Q: What is the target, and where does the binder sit?

A: It is a bacterial protein containing a polymerase nucleotidyl transferase domain. The site combines hydrophobic helix faces, strands bearing acidic side chains, and nearby loops. The binder is a 120-residue nanobody, numbered sequentially rather than by an antibody scheme. All structures and outcomes here are computed, and no binding has been measured.

Q: These are the starting sequences.

Target: MYKLCRVDIEQSGKIYEQLRELANLLKSEHKVNKVYLYGSFARGDFNEGSDIDLIIVGEFQGKMPQRIKKIFDLTSLPVEPLVYTEAEFEQMKQRPFLKQVLATAKEL

Nanobody: EVQLVESGGGLVQPGGSLRLSCTTSTSSDYVLRMGWYRQAPGKQRELVASINLRGFTNYADSMKGRFTISRDNARNTVFLEMNNLTTEDTAVYYCNARPYGPAGYYEDYWGQGTQVTVSS

Predicted starting complex, target first:
Amino acid sequence: MYKLCRVDIEQSGKIYEQLRELANLLKSEHKVNKVYLYGSFARGDFNEGSDIDLIIVGEFQGKMPQRIKKIFDLTSLPVEPLVYTEAEFEQMKQRPFLKQVLATAKEL
Amino acid sequence: EVQLVESGGGLVQPGGSLRLSCTTSTSSDYVLRMGWYRQAPGKQRELVASINLRGFTNYADSMKGRFTISRDNARNTVFLEMNNLTTEDTAVYYCNARPYGPAGYYEDYWGQGTQVTVSS
Repeated sequence: MYKLCRVDIEQSGKIYEQLRELANLLKSEHKVNKVYLYGSFARGDFNEGSDIDLIIVGEFQGKMPQRIKKIFDLTSLPVEPLVYTEAEFEQMKQRPFLKQVLATAKEL
Repeated sequence: EVQLVESGGGLVQPGGSLRLSCTTSTSSDYVLRMGWYRQAPGKQRELVASINLRGFTNYADSMKGRFTISRDNARNTVFLEMNNLTTEDTAVYYCNARPYGPAGYYEDYWGQGTQVTVSS
């Protein structure tokens, strides 16, 4: 039985290191050019039940569920990814959601 | 648009149990997080429990051990099993879902609520 990892607030530095390792893997092996951390983990106000909000930009085919599954196969962390192509990301940057998110996001 | 239908609320005696359910109108592949919140009169809406598509659960501290959240991804349905209920659990319980929506990001949707009343 596979056990998914919960966030341990007292070990938060390890979580950020694991996220940087995931981002590096995505960029080096999976044609990703940008990874952004947003939400509670970017702000530092997360709790044990918090999702890790990620925006991943790169070369992807298929619809969002298939892209998310690929990310889930690469990490046991409780990530909630949005996986955009470069074209989709550029379009979404014009809309309020990404404008607000990117104002406080951290690039990994 | 996502629509949420709650059921399972009602009147129960202290120490009793209830099972809430909520079904969404979207596919399970698009609903990454589902959960339950509650609001008692004069209080703020508060998290009860949430569960994501991968099975990660989050419980408010006061509910741990008494409540169990689960989901059926094939039916886009989330359940809350509530045990050892007390009068302090009396509230309207709202289903919440966070699908990937047509706007291109995750959006929170809410049900209309189901009343849970714990009274002798």

Each step alters the parent, the best design so far. Does Y100E+G104S help or hurt?

A: It is predicted to hurt badly. In the parent's CDR3, Tyr100 rests against the target's Met64 and Leu82, and Gly104 makes a backbone hydrogen bond to target Tyr84. The variant cannot be placed reliably. A charge on that hydrophobic patch is plausibly costly, though serine may also disturb the loop.

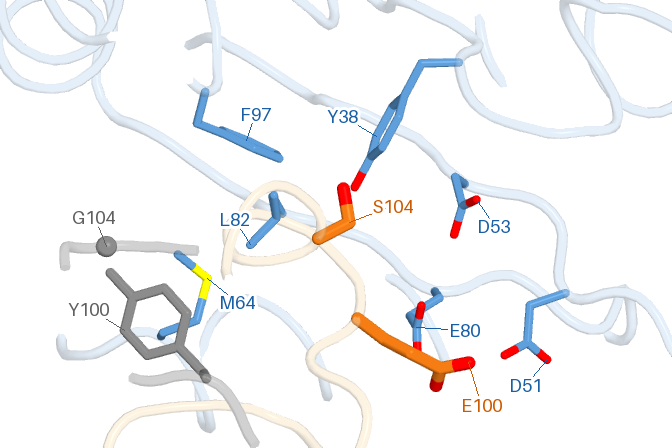
Y100E+G104S overlaid on the parent's pose near target Met64, Glu80 and Leu82, with old side chains gray, new ones orange and target residues blue. Dashes in these pictures mark polar contacts in a single prediction; only those that persist from model to model count as bonds in the text.

Q: Does G104E+Y105R bind more tightly or more loosely than the parent?

A: More loosely, by prediction. The binder's Tyr105 lies against target Met92 and Phe97, and the variant has no dependable pose. Two charged side chains probably suit this nonpolar surface poorly, but their effects cannot be separated.

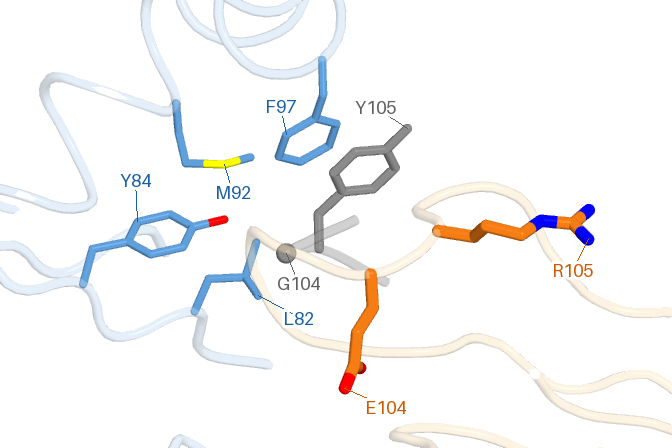
G104E+Y105R overlaid on the parent's pose beside target Leu82, Tyr84, Met92 and Phe97.

Q: How does F56L+G104V fare?

A: It is predicted to fare worse. Phe56, in CDR2, covers the target's Leu4, Cys5 and Pro78, while the variant's placement is uncertain. Leucine keeps the hydrophobic character, so suspicion leans toward valine, whose branching restricts a backbone that glycine leaves flexible.

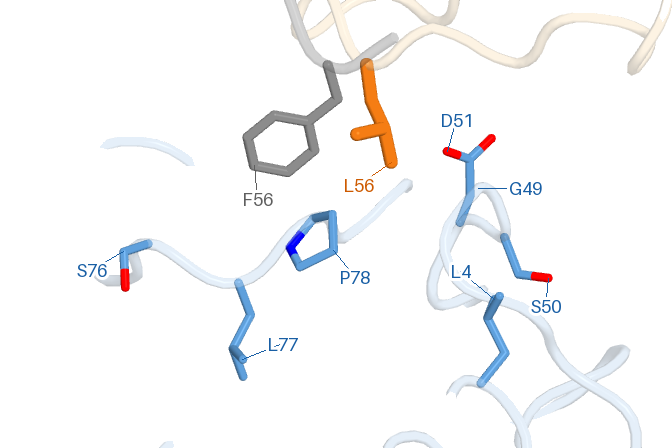
F56L with target Leu4, Leu77 and Pro78.

Q: Does Y100W+Y106I help or hurt?

A: The prediction is that it hurts. The binder's Tyr106 lies along target Glu80, Pro81 and Leu82 and hydrogen bonds to the Pro81 backbone. No trustworthy pose emerges for the variant. Tryptophan may be too bulky beside target Met64, or isoleucine may poorly replace a flat ring.

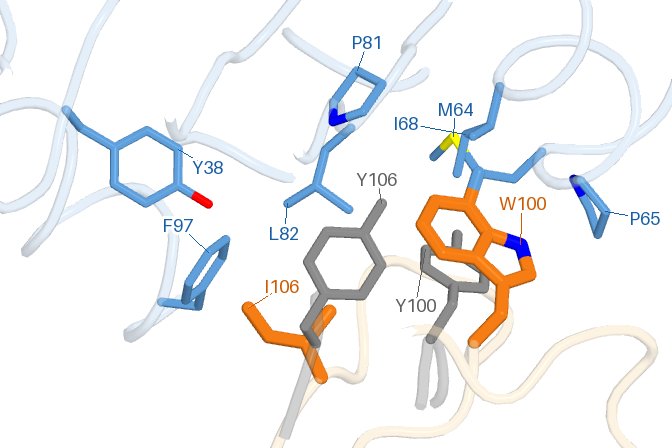
Y100W+Y106I among target Met64, Ile68, Pro81 and Leu82.

Q: Is binding tighter or looser with Y100F+Y105Q?

A: Neither; predicted binding is about the same, and the parent stays. The binder's Phe100 keeps target Met64 and Leu82, suggesting the hydroxyl is dispensable. Gln105 still reaches target Phe97 but loses Met92, and binder Tyr106 no longer rests on Pro81. Position 105 apparently can do without a ring.

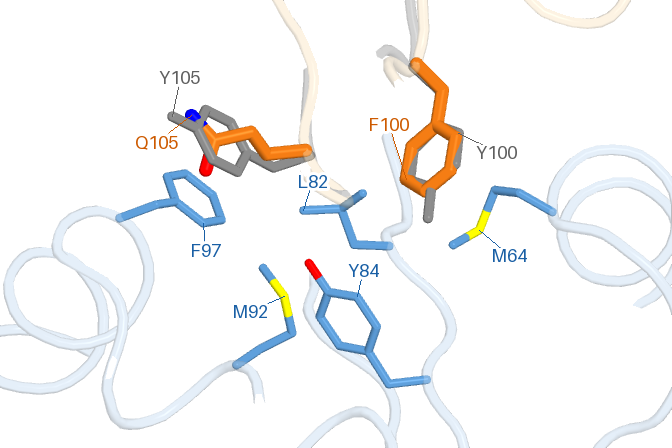
Y100F+Y105Q beside target Met64, Leu82, Met92 and Phe97.

Q: How does A103G+Y106F compare with the parent?

A: It fares better in the prediction and becomes the parent. In CDR3, Ala103's backbone hydrogen bond to target Arg95 disappears, with Gly103 only grazing Met92 and Arg95. Phe106 gives up the hydrogen bond to target Pro81 but remains against Glu80, Pro81 and Leu82 and adds Ile68. Better hydrophobic burial or a freer loop may outweigh the lost bonds.

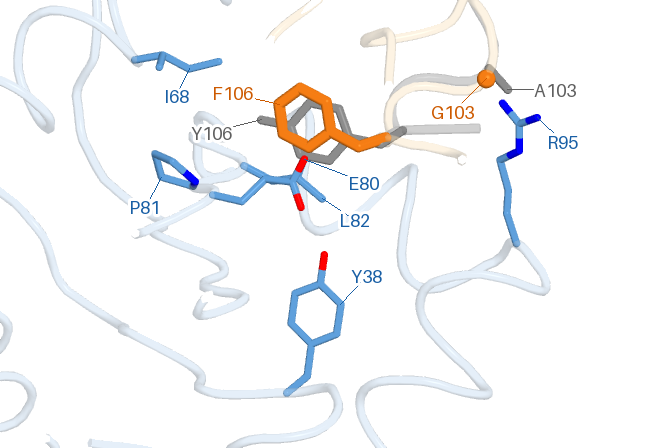
A103G+Y106F with target Ile68, Glu80, Pro81, Leu82 and Arg95.

Q: Does R98V+Y105F help or hurt?

A: It hurts greatly in the prediction. The parent's Arg98, in CDR3, forms a salt bridge with target Glu80, and its Tyr105 now touches Leu82 and Phe97. The variant finds no convincing position. Since glutamine was tolerated at 105, losing the charge pair is the likelier cause.

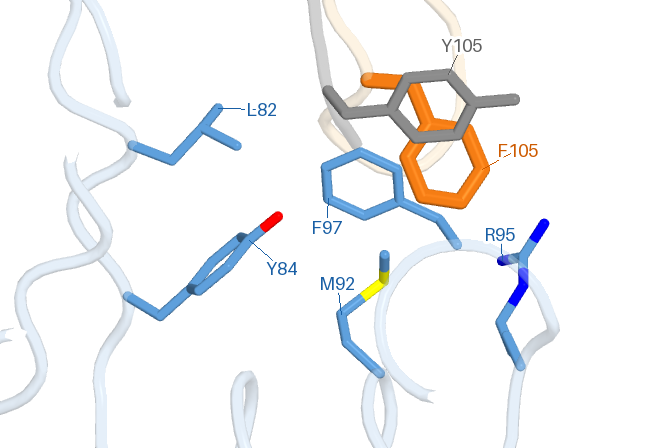
Y105F overlaid on the parent's pose near target Leu82, Met92 and Phe97.

Q: Does F56I+G103L bind more tightly or more loosely?

A: Far more loosely, as modelled. The binder's Phe56 sits against target Leu4, and Gly103 just brushes Met92 and Arg95. The variant's pose is unreliable, and these sparse contacts do not explain the drop. Leucine might crowd the CDR3 loop.

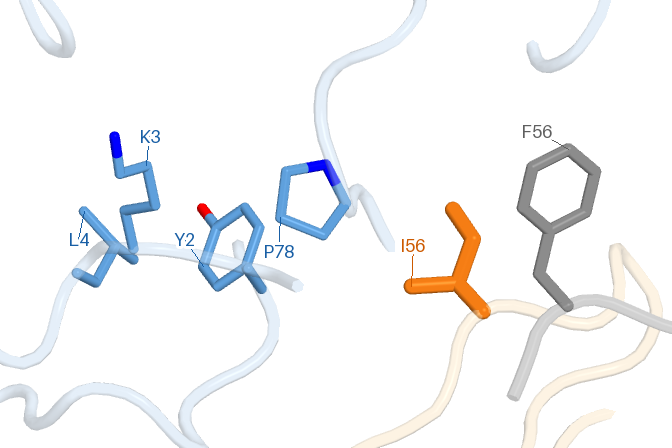
F56I near target Tyr2, Lys3, Leu4 and Pro78.

Q: How does Y30R+L32E fare?

A: Much worse, by prediction, with no clear pose. In CDR1, Tyr30 leans on target Pro65 and Leu32 on Glu80. Glutamate at 32 would put like charges together, and arginine at 30 would approach target Lys63, so repulsion is a reasonable inference.

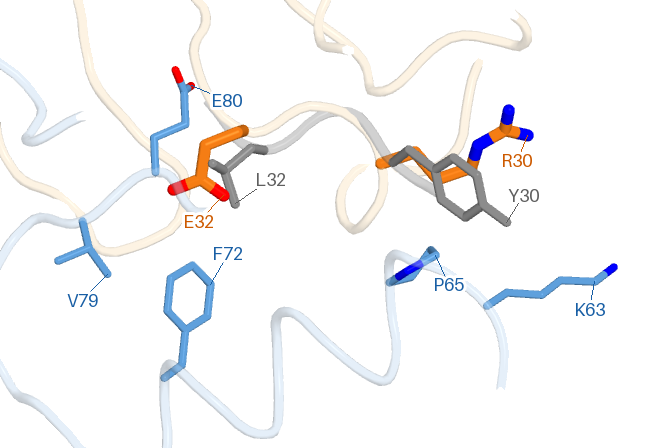
Y30R+L32E near target Lys63, Pro65, Phe72 and Glu80.

Q: Does N58D+G104A help or hurt?

A: It is expected to hurt severely, and the variant cannot be positioned with confidence. Asn58, in CDR2, only skims target Arg6 and Gly49, but aspartate would bring negative charge toward the acidic Glu48 and Asp51. Alternatively, even a methyl group at binder position 104 may upset the backbone bond to target Tyr84.

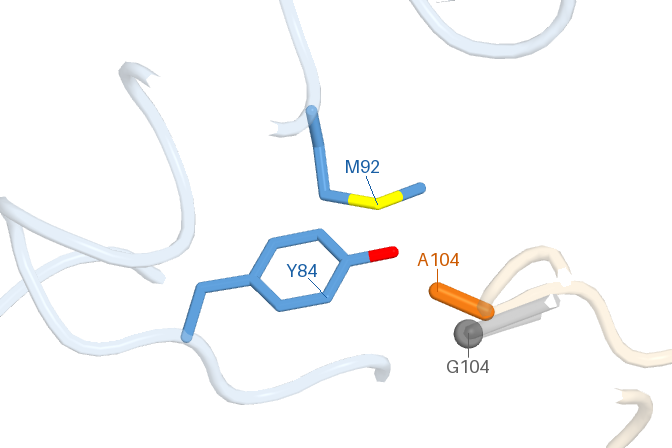
G104A overlaid on the parent's pose beside target Tyr84 and Met92.

Q: Is R54N+Y105I tighter or looser?

A: Neither; it is modelled to bind about as well, so the parent stays. In CDR2, Arg54 touches target Leu4 and Phe72, whereas Asn54 keeps Phe72 and hydrogen bonds to Asp73. The binder's Ile105 keeps target Leu82 but loses Phe97.

The pose also shifts. Binder Asp29 pairs with target Lys69, Tyr100 reaches Ile68, and Pro102 takes over Gly104's backbone bond to Tyr84, while Phe106 leaves Ile68 and Leu82. Gains and losses seem to cancel.

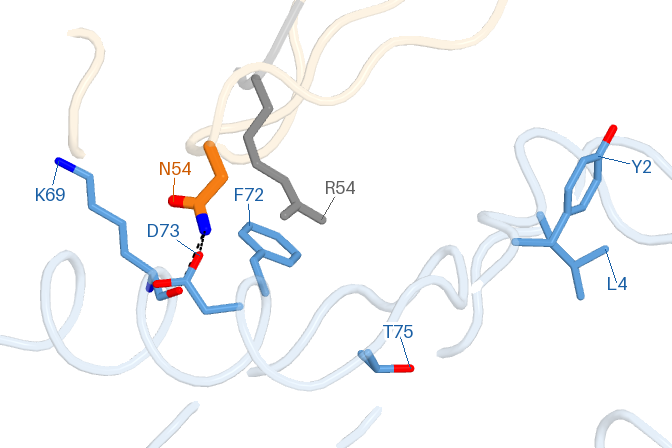
R54N with target Leu4, Lys69, Phe72 and Asp73.

Q: How does Y30F+N58R fare against the parent?

A: It is predicted to fare better and is carried forward. The binder's Phe30 retains target Pro65 and adds Ile68. Where Asn58 made only glancing contact, Arg58 hydrogen bonds to target Asn47 and lies against Gly49. A nonpolar ring suits the helix and a long cation suits the acidic loop, so either could supply the gain.

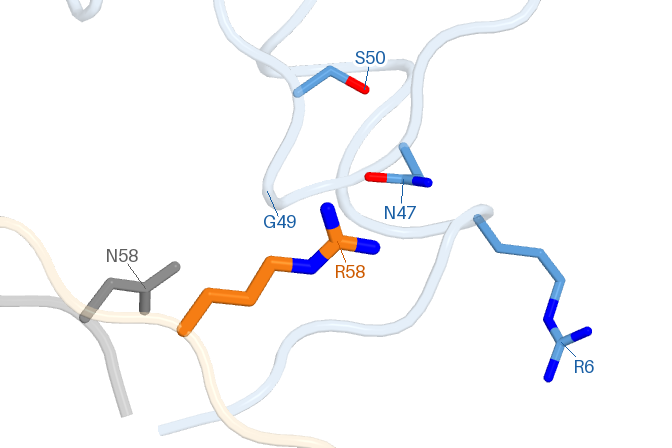
N58R beside target Arg6, Asn47, Gly49 and Ser50.

Q: Does G104N+F106L help or hurt?

A: It hurts heavily in the model, leaving no credible pose. The parent's Gly104 bonds to target Tyr84, and its Phe106 covers Ile68, Pro81 and Leu82. Every replacement of Gly104 so far has fared worse, as have both aliphatic residues at 106, but always alongside another substitution.

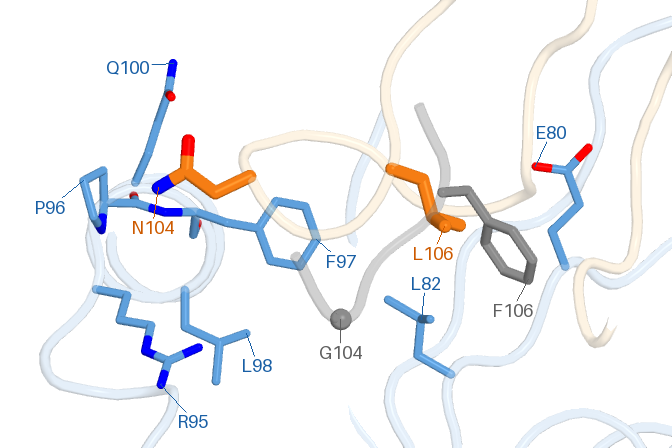
G104N+F106L overlaid on the parent's pose near target Glu80, Leu82, Arg95 and Phe97.

Q: Does L32M+R54A bind more tightly or more loosely?

A: More tightly, by prediction, making it the new parent. The binder's Leu32 touches only target Glu80, while the longer, flexible Met32 also reaches Ile68 and Phe72. Ala54 keeps target Phe72 but gives up arginine's contact with Ser76 and hydrogen bonds to the Thr75 and Leu77 backbone.

As the pose shifts, binder Phe30 gains target Met64, Arg58 bonds to the Ser50 backbone, and Arg98 forms a salt bridge with Asp53. Binder Phe56 loses target Pro78, and Phe106 loses Ile68. Methionine's reach, the room left by alanine, or both may allow a better fit.

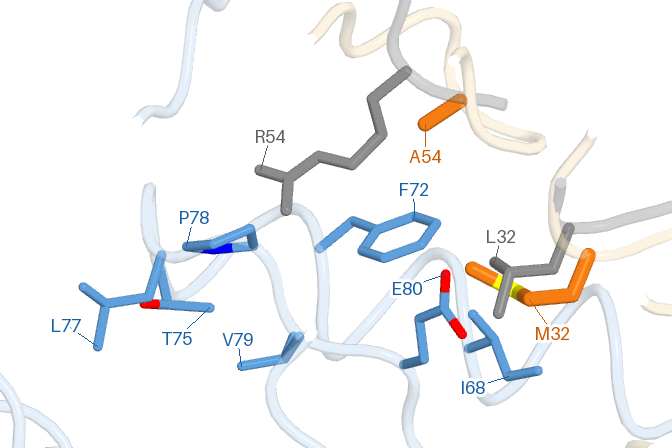
L32M+R54A among target Ile68, Phe72, Thr75, Leu77 and Glu80.

Q: How does F30Y+R58K fare?

A: Far worse, according to the prediction. The binder's Phe30 spans target Met64, Pro65 and Ile68, while Tyr30 keeps only Pro65. Lys58 preserves arginine's salt bridge to target Asp51 and its contact with Gly49, but loses the hydrogen bonds to the backbone of Glu48, Gly49 and Ser50.

New contacts, from binder Phe56 to target Leu77 and Pro78 and from Gly103 to Arg95, do not compensate. Charge alone may be insufficient at 58, and a hydroxyl at 30 may hinder burial.

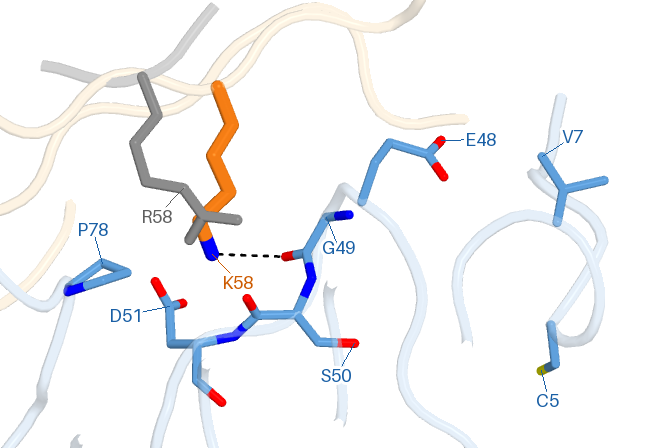
R58K beside target Glu48, Gly49, Ser50 and Asp51.

Q: Does L53T+F56S help or hurt?

A: Neither, by prediction, and the parent is kept. In CDR2, Leu53 merely grazes target Pro65, and Thr53 grazes Phe72 instead. The binder's Phe56 by now only brushes target Phe72, and Ser56 makes no lasting contact. Both positions appear peripheral in this pose.

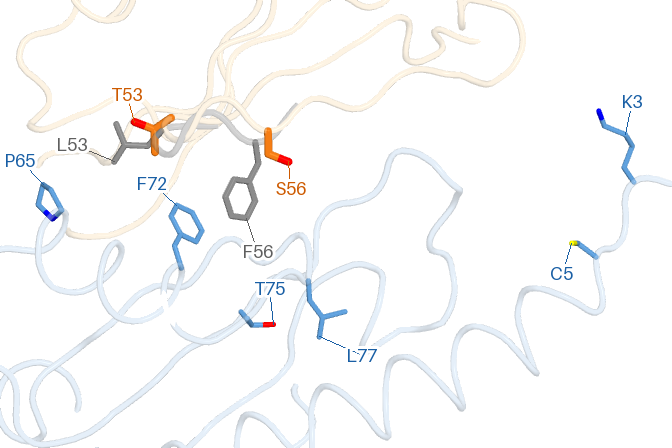
L53T+F56S near target Pro65, Phe72 and Leu77.

Q: Which design is best overall?

A: The one from the L32M+R54A step, carrying Y30F+L32M+R54A+N58R+A103G+Y106F. It is predicted to be far better than the start, with moderate confidence in its interface.

Final nanobody: EVQLVESGGGLVQPGGSLRLSCTTSTSSDFVMRMGWYRQAPGKQRELVASINLAGFTRYADSMKGRFTISRDNARNTVFLEMNNLTTEDTAVYYCNARPYGPGGYFEDYWGQGTQVTVSS

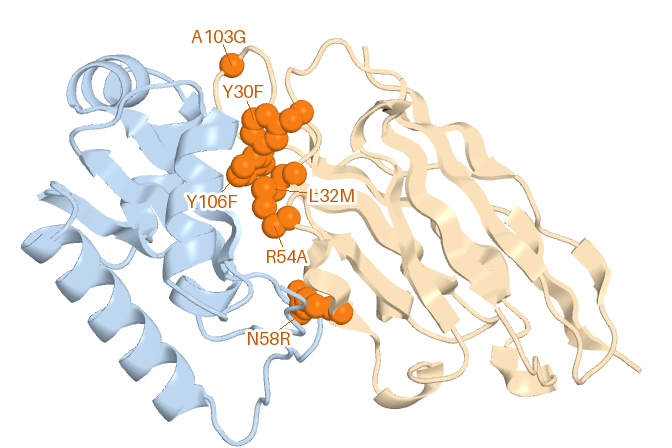
The final complex, with the target pale blue, the binder pale orange and side chains that differ from the start as orange spheres.

Q: What does this target want from a binder?

A: The predictions favor hydrophobic cover beside positive charge, though paired substitutions leave individual credit uncertain. On the helix bearing target Met64, Pro65, Ile68 and Phe72, they favor the binder's Phe30 and Met32, with a small Ala54 alongside. CDR3 supplies a tyrosine or phenylalanine at 100 for target Met64 and Leu82, and Phe106 for Pro81 and Leu82. Glycine is preferred at 104, whose backbone bonds to target Tyr84, and also serves at 103.

The target's acidic residues call for arginines. Binder Arg33 pairs with Asp51 and Glu80, Arg98 with Asp53 and Glu80, and Arg58 with Asp51 while bonding to the adjacent loop backbone. The framework's Asp61 adds a salt bridge to target Arg6.

Binder positions 53 and 56 look tolerant in the final pose, and 105 accepted glutamine or isoleucine earlier. The predictions argue against replacing Gly104, removing the ring at 106, giving up Arg58 or Arg98, putting charges on the hydrophobic patches, and pointing acidic side chains at the target's own.